# Editing a minibinder against TusB

The target is the sulfurtransferase complex subunit TusB from Moritella.

Target sequence: MLHIIKSSPFSKNTFIDSLAYLNDGDAVIFIQDAVVITASQHKYAKILQDLTSQISIYTLSEDLKARGLKCILGKQVSYSEFVNLTTVHLQTQTWN

Starting binder: SNPADDIAVSRAIETVFIAAESMKEFLAVAGGDVKEVEKTKKLIKSLIKIYENLYNKVKGSASKELLAELKAAIDDLKKLL

This is the structural model for those sequences.
């Protein structure tokens, strides 16, 4: 399953809520304000680091650039790669 | 209608709305920077092509209602150009 996280953990709890629904082999992509989770050392960075052995972690390079952020965790993908991921997965879940 | 194609169109509708949100933000951040605006419009055009290709692939098999929703969503994305 591909999980799409849109909101910053500083504005909403939706990323934290998603953790209970992650299974081994799932993928998570951070887009829009959520890219901050992959960009800085904060309390959620350790959660992501512990997950990297079980799930694929992606972050959207255009959203990072638009916010002046640099990725420190996860694989950067372009918006075109993101769109292709959403069209080829059998199951997706968006977390607003 | 074909259930797999309906699922693909429903997801495309959602992701076109997500794309439109992000492209509006990228245009706002670019502001008067002509190079960044043109880069963003090139991205919008490439995304429109991806979604139009899906529409054409499934237009004979997906639900007419879902196809109309996808076409409307693509048209909204085009308005950013």
């Amino acid at each position: 399953m591909l999980h799409i996280i849109k909101s910053s953990p500083f504005s909403k709890n939706t990323f934290i809520d998603s953790l209970a629904y992650l299974n081994d082999g799932d993928a998570v992509i951070f887009i829009q304000d959520a890219v901050v989770i992959t960009a800085s050392q904060h309390k959620y960075a350790k959660i992501l680091q512990d997950l990297t052995s079980q799930i694929s972690i992606y972050t959207l390079s255009e959203d990072l650039k638009a916010r002046g952020l640099k990725c420190i965790l996860g694989k950067q993908v372009s918006y075109s790669e993101f769109v292709n991921l959403t069209t080829v997965h059998l199951q997706t879940q968006t977390w607003n | 209608s074909n259930p797999a194609d309906d699922i693909a169109v429903s997801r495309a509708i959602e992701t076109v709305f997500i794309a439109a949100e992000s492209m509006k933000e990228f245009l706002a951040v670019a502001g008067g920077d002509v190079k960044e605006v043109e880069k963003t419009k090139k991205l919008i055009k490439s995304l429109i092509k991806i979604y139009e290709n899906l529409y054409n692939k499934v237009k004979g098999s997906a639900s007419k209602e879902l196809l109309a929703e996808l076409k409307a969503a693509i048209d909204d994305l085009k308005k950013l150009l």

All structures here, and the effect of every edit on the interface, come from prediction rather than measurement.

## M23Y+S46I+I50N

Problem: How does the starting binder respond to M23Y+S46I+I50N, with one edit in helix 1 and two in helix 2?

Solution: The combination is computed to be favorable and becomes the best design so far. The binder shifts on the target. Where S46 only grazes target S80, I46 rests against target T87, while position 50 gives up packing on target V83. Y23 meets target Y79, as methionine does. The added hydrophobic surface at 46 may help, but no edit can be credited separately.

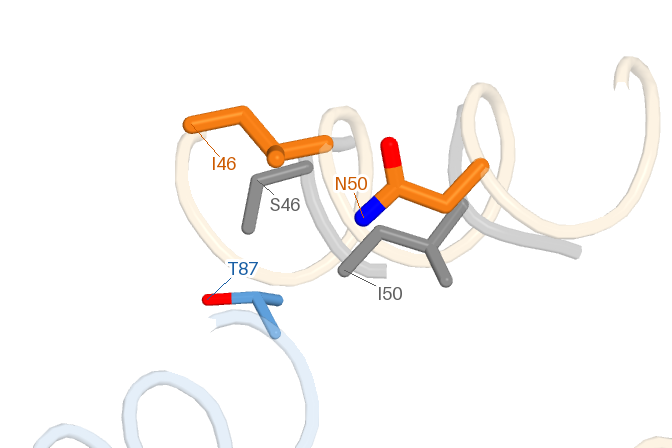
Binder edits I50N+S46I near target T87, with the old binder laid onto the new pose; old side chains are gray, new ones orange and target residues blue. Throughout, dashed lines are the polar contacts of just the one model drawn; the discussion ignores those that don't recur across predictions.

## R11D

Problem: What follows when R11D reverses a charge in helix 1?

Solution: This edit is computed to be unfavorable, so R11 stays. Arginine hydrogen-bonds to target Q91 and Q93 and lies against T92. Aspartate keeps only the T92 contact, probably because it is too short to reach the glutamines.

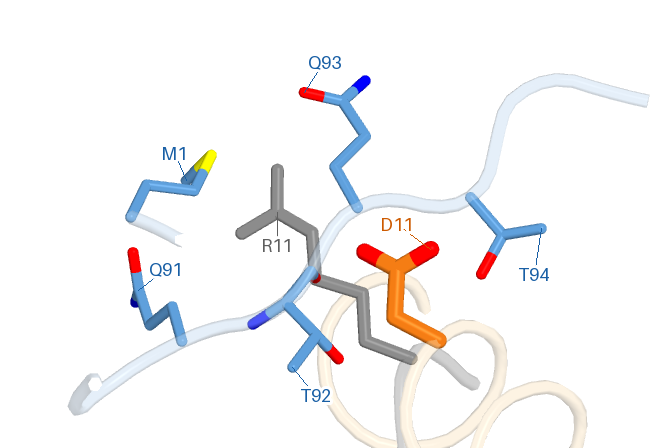
R11D with target M1, Q91, T92, Q93 and T94.

## A19V

Problem: A19V adds two methyl groups in helix 1. Does it matter?

Solution: It is computed to be favorable and is carried forward. The backbone hydrogen bond from A19 to target Y79 disappears, and valine lightly brushes target V83 and T86. Binder L47 gains packing against target T86, while binder Y23, T40 and I44 lose theirs on target Y79. These contacts do not readily explain the gain.

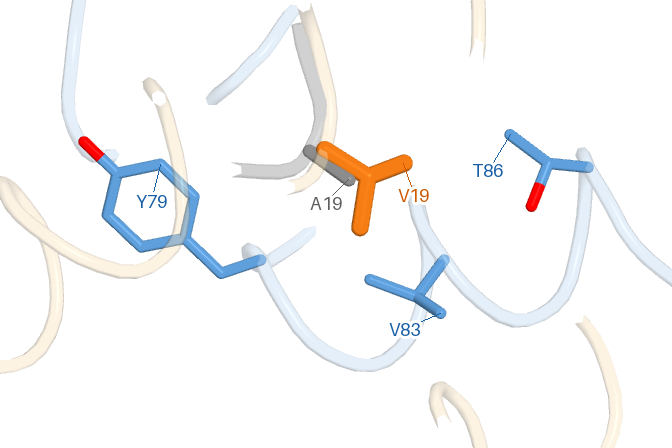
A19V beside target Y79, V83 and T86.

## L43K

Problem: How does a positive charge in helix 2, introduced by L43K, fare?

Solution: Lysine is computed to be unfavorable, and leucine remains. L43 sits against target S80, V83 and N84. K43 adds a hydrogen bond to N84 but leaves S80, which also loses its bond to binder E36. One new polar contact may not repay the cost of placing a charge beside a hydrophobic valine.

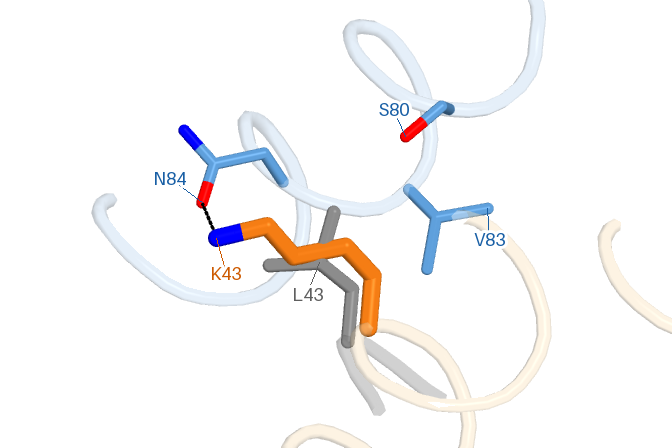
L43K with target S80, V83 and N84.

## I18N+S22I+L43Q

Problem: I18N+S22I+L43Q makes two binder positions polar and one hydrophobic. What is the net effect?

Solution: The step is computed to be strongly unfavorable and is dropped. Beforehand, I18 contacts target I4, K6, F82 and T94, S22 meets target Y79, and L43 covers target S80, V83 and N84. The variant cannot be placed reliably, so its contacts are unknown. Losing two hydrophobic side chains is a plausible cause, as is crowding at 22.

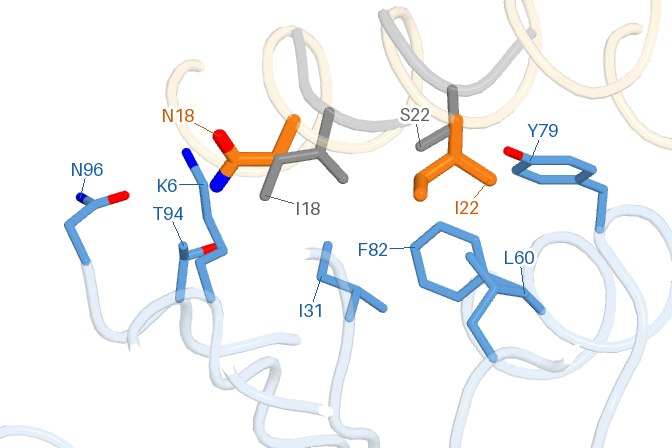
I18N+S22I laid onto the earlier design's pose, with target K6, I31, L60, Y79, F82, T94 and N96.

## E36K

Problem: What does the charge reversal E36K do in helix 2?

Solution: The edit is computed to be roughly neutral and is not kept. E36 hydrogen-bonds to target S80, whereas lysine finds no lasting partner. Binder V19 and Y23 gain backbone hydrogen bonds to target Y79, so the lost bond may be dispensable or simply offset.

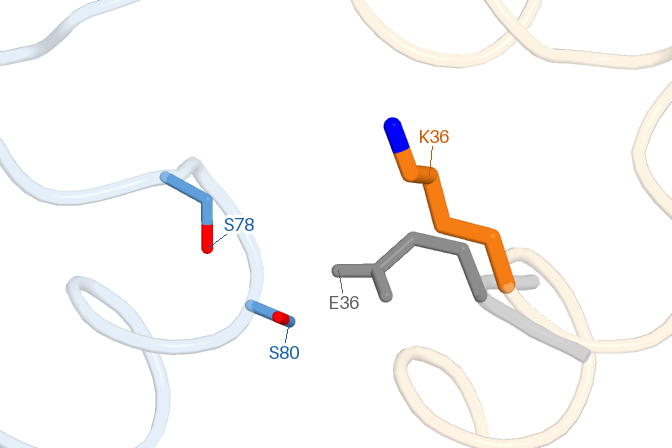
E36K near target S78 and S80.

## A8L+E14R+E21L

Problem: A8L+E14R+E21L enlarges an alanine and replaces two acids in helix 1. How does it compare?

Solution: Together the edits are computed to be unfavorable, and none is retained. L8 packs more fully than alanine against target Q91. However, R14 loosens the contact that glutamate makes with target T94, and leucine cannot reproduce E21's hydrogen bond to target Q32. Either loss could outweigh the added packing.

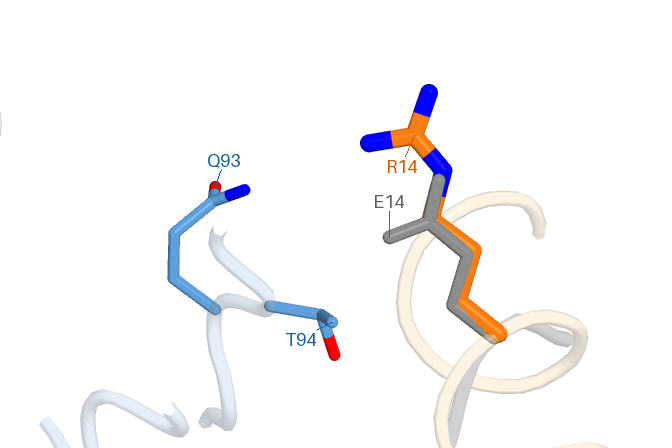
E14R beside target Q93 and T94.

## V19Y+K39Q

Problem: What happens when V19Y+K39Q puts a ring on helix 1 and removes a charge from helix 2?

Solution: This pair is computed to be strongly unfavorable, leaving the best design so far unchanged. V19 lies close to target V83 and T86, and K39 leans on target S80. No dependable arrangement emerges for the variant. Tyrosine may be too large for the space valine occupies, though K39Q could contribute.

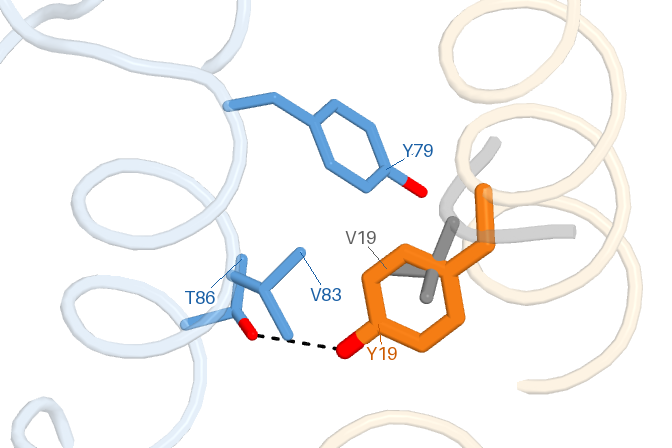
V19Y with target Y79, V83 and T86.

## R11K

Problem: R11K swaps one positive side chain for another in helix 1. Are they interchangeable?

Solution: The swap is computed to be unfavorable, so arginine stays. Lysine only skims target M1, Q91, T92 and Q93, without arginine's hydrogen bonds to the glutamines. Read alongside R11D, this suggests that the reach and multiple donors of the guanidinium group matter more than charge alone.

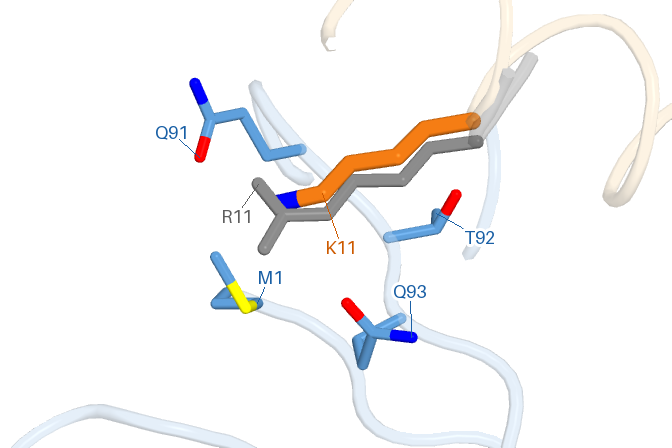
R11K near target M1, Q91, T92 and Q93.

## I18A+Y51S

Problem: I18A+Y51S shrinks a side chain on each helix. What results?

Solution: The pair is computed to be favorable and joins the best design so far. I18's packing against target I4, K6, F82 and T94 gives way to faint contacts, and S51 loses tyrosine's slight touch on target T92. Meanwhile, binder V19 gains packing on target F82 and a backbone hydrogen bond to target Y79, and binder E14 bonds to target N96. Less bulk may let helix 1 settle better, but the two edits are not separated.

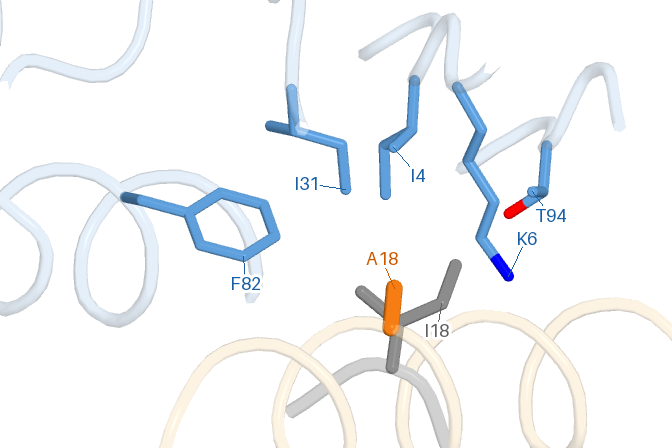
I18A among target I4, K6, I31, F82 and T94.

## S22N

Problem: How does S22N, a somewhat larger polar residue in helix 1, affect the design?

Solution: Its effect is computed to be negligible, and serine is retained. Both side chains rest on target Y79. Binder T40 gains contact with target S80, while binder E25 moves from target A66 toward the like-charged D63. The site appears to accept an amide without rewarding it.

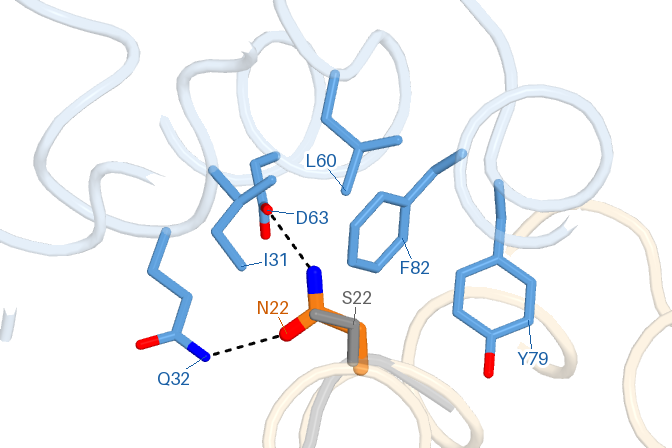
S22N with target I31, Q32, L60, D63, Y79 and F82.

## E14K+A18I+E25D

Problem: E14K+A18I+E25D reverses a charge, restores isoleucine and shortens an acid, all in helix 1. How do they add up?

Solution: They are computed to be strongly unfavorable and are set aside. I18 regains packing on target K6, F82 and T94, but K14 lacks the hydrogen bond to target N96, and D25 loses E25's contacts with target E62 and A66. The salt bridge from binder E21 to target K6 also goes, as does binder V19's packing. Any of the three edits may be responsible.

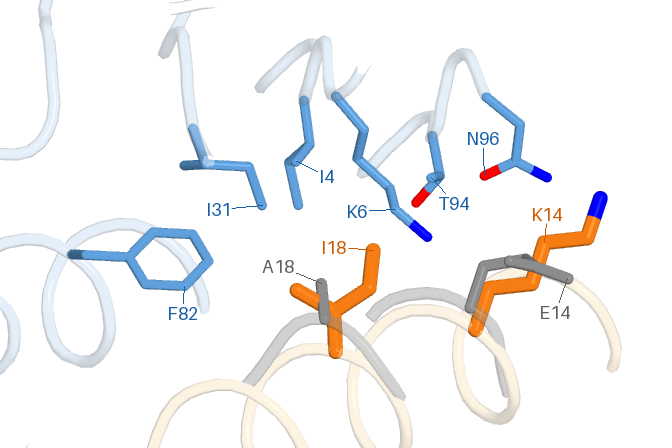
A18I+E14K with target I4, K6, I31, F82, T94 and N96.

## S22V+L43Y

Problem: What comes of adding bulk to both helices with S22V+L43Y?

Solution: The result is computed to be strongly unfavorable, and neither edit is kept. V22 adds target L60 to serine's contact with Y79, and Y43 meets the same target residues as leucine. Elsewhere, binder E14 loses its bond to target N96, and binder E25 leaves target E62 and nears D63. Extra bulk may disturb the fit, but the contacts do not explain so large a decline.

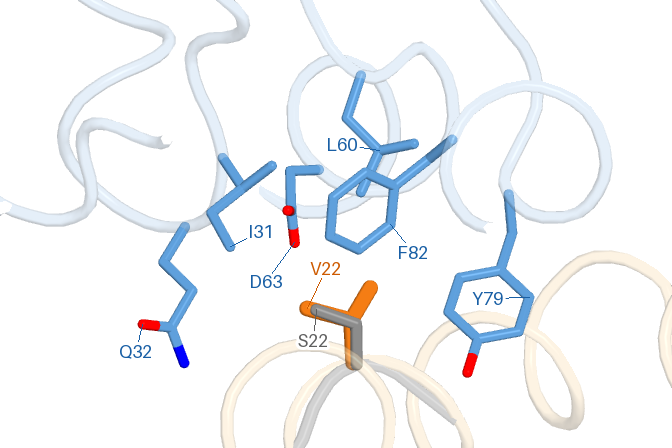
S22V among target I31, Q32, L60, D63, Y79 and F82.

## E14A

Problem: E14A trims a helix 1 glutamate to a methyl group. What changes?

Solution: Alanine is computed to be about neutral, and E14 stays. A14 still touches target T94 but cannot hydrogen-bond to target N96. That bond therefore seems to contribute little, and its loss alone is unlikely to explain the previous two steps.

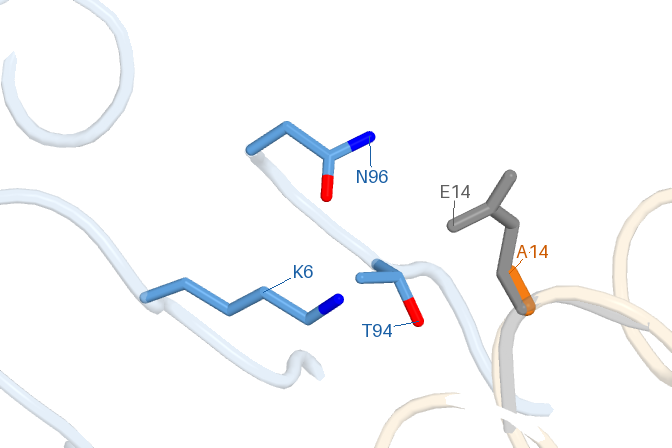
E14A near target K6, T94 and N96.

## R11S+E14Y

Problem: How does helix 1 fare with a small polar residue and an aromatic one, in R11S+E14Y?

Solution: This step is computed to be strongly unfavorable and is not adopted. S11 hydrogen-bonds to target T92 but loses arginine's bond to Q93. Y14 keeps contact with target T94 and gives up the bond to N96. The outcome fits the other replacements of R11, although tyrosine may add a cost of its own.

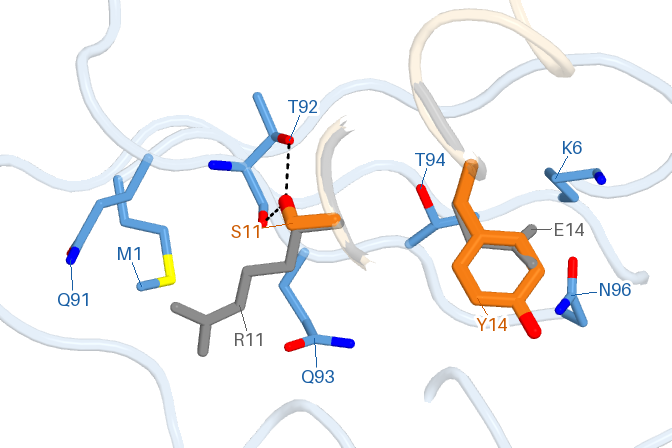
R11S+E14Y with target M1, K6, Q91, T92, Q93, T94 and N96.

## N50Q

Problem: N50Q lengthens an amide side chain in helix 2 by one carbon. Does it make a difference?

Solution: The edit is computed to be essentially neutral, so N50 remains. Asparagine scarcely reaches target T87, whereas glutamine lies against it and hydrogen-bonds to its backbone. The cost of ordering and desolvating a flexible side chain may cancel that gain.

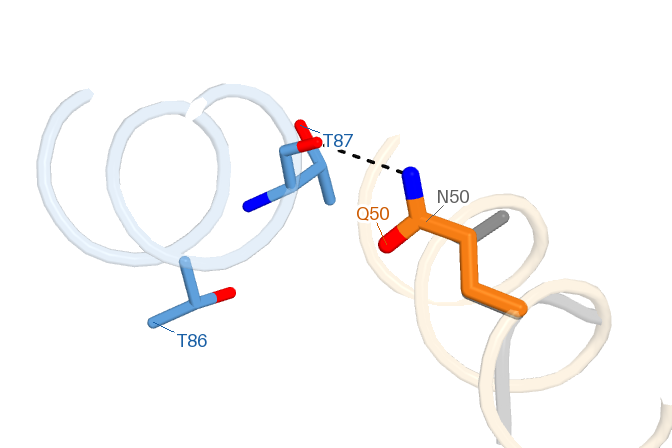
N50Q beside target T86 and T87.

## What TusB wants from a binder

The best design overall carries I18A+A19V+M23Y+S46I+I50N+Y51S. Relative to the start, this set is computed to be strongly favorable, and its interface is predicted with confidence.

Final binder: SNPADDIAVSRAIETVFAVAESYKEFLAVAGGDVKEVEKTKKLIKILIKNSENLYNKVKGSASKELLAELKAAIDDLKKLL

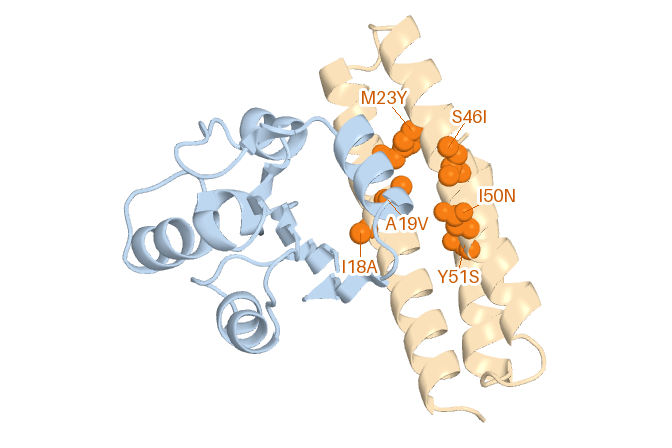
The whole final complex, with the target pale blue, the binder pale orange and side chains that differ from the start as orange spheres.

The predictions favor arginine at binder position 11, reaching target T92 and Q93, and a modest hydrophobic residue, valine, at 19 against target F82 and V83. They favor leucine at 43 over target S80, V83 and N84. Small residues at 18 and 51 and isoleucine at 46 are favored as parts of combined edits.

Around these, binder S22, Y23, F26, T40 and I44 surround target Y79, and binder E21 pairs with target K6 and Q32. Position 22 accepts serine or asparagine, and the hydrogen bonds from 14, 36 and 50 appear optional.

The predictions argue against replacing R11 or putting lysine at 43. Less certainly, since the evidence comes from combined edits, they also disfavor tyrosine at 19 or 43, branched hydrophobic residues at 22 and a positive charge at 14.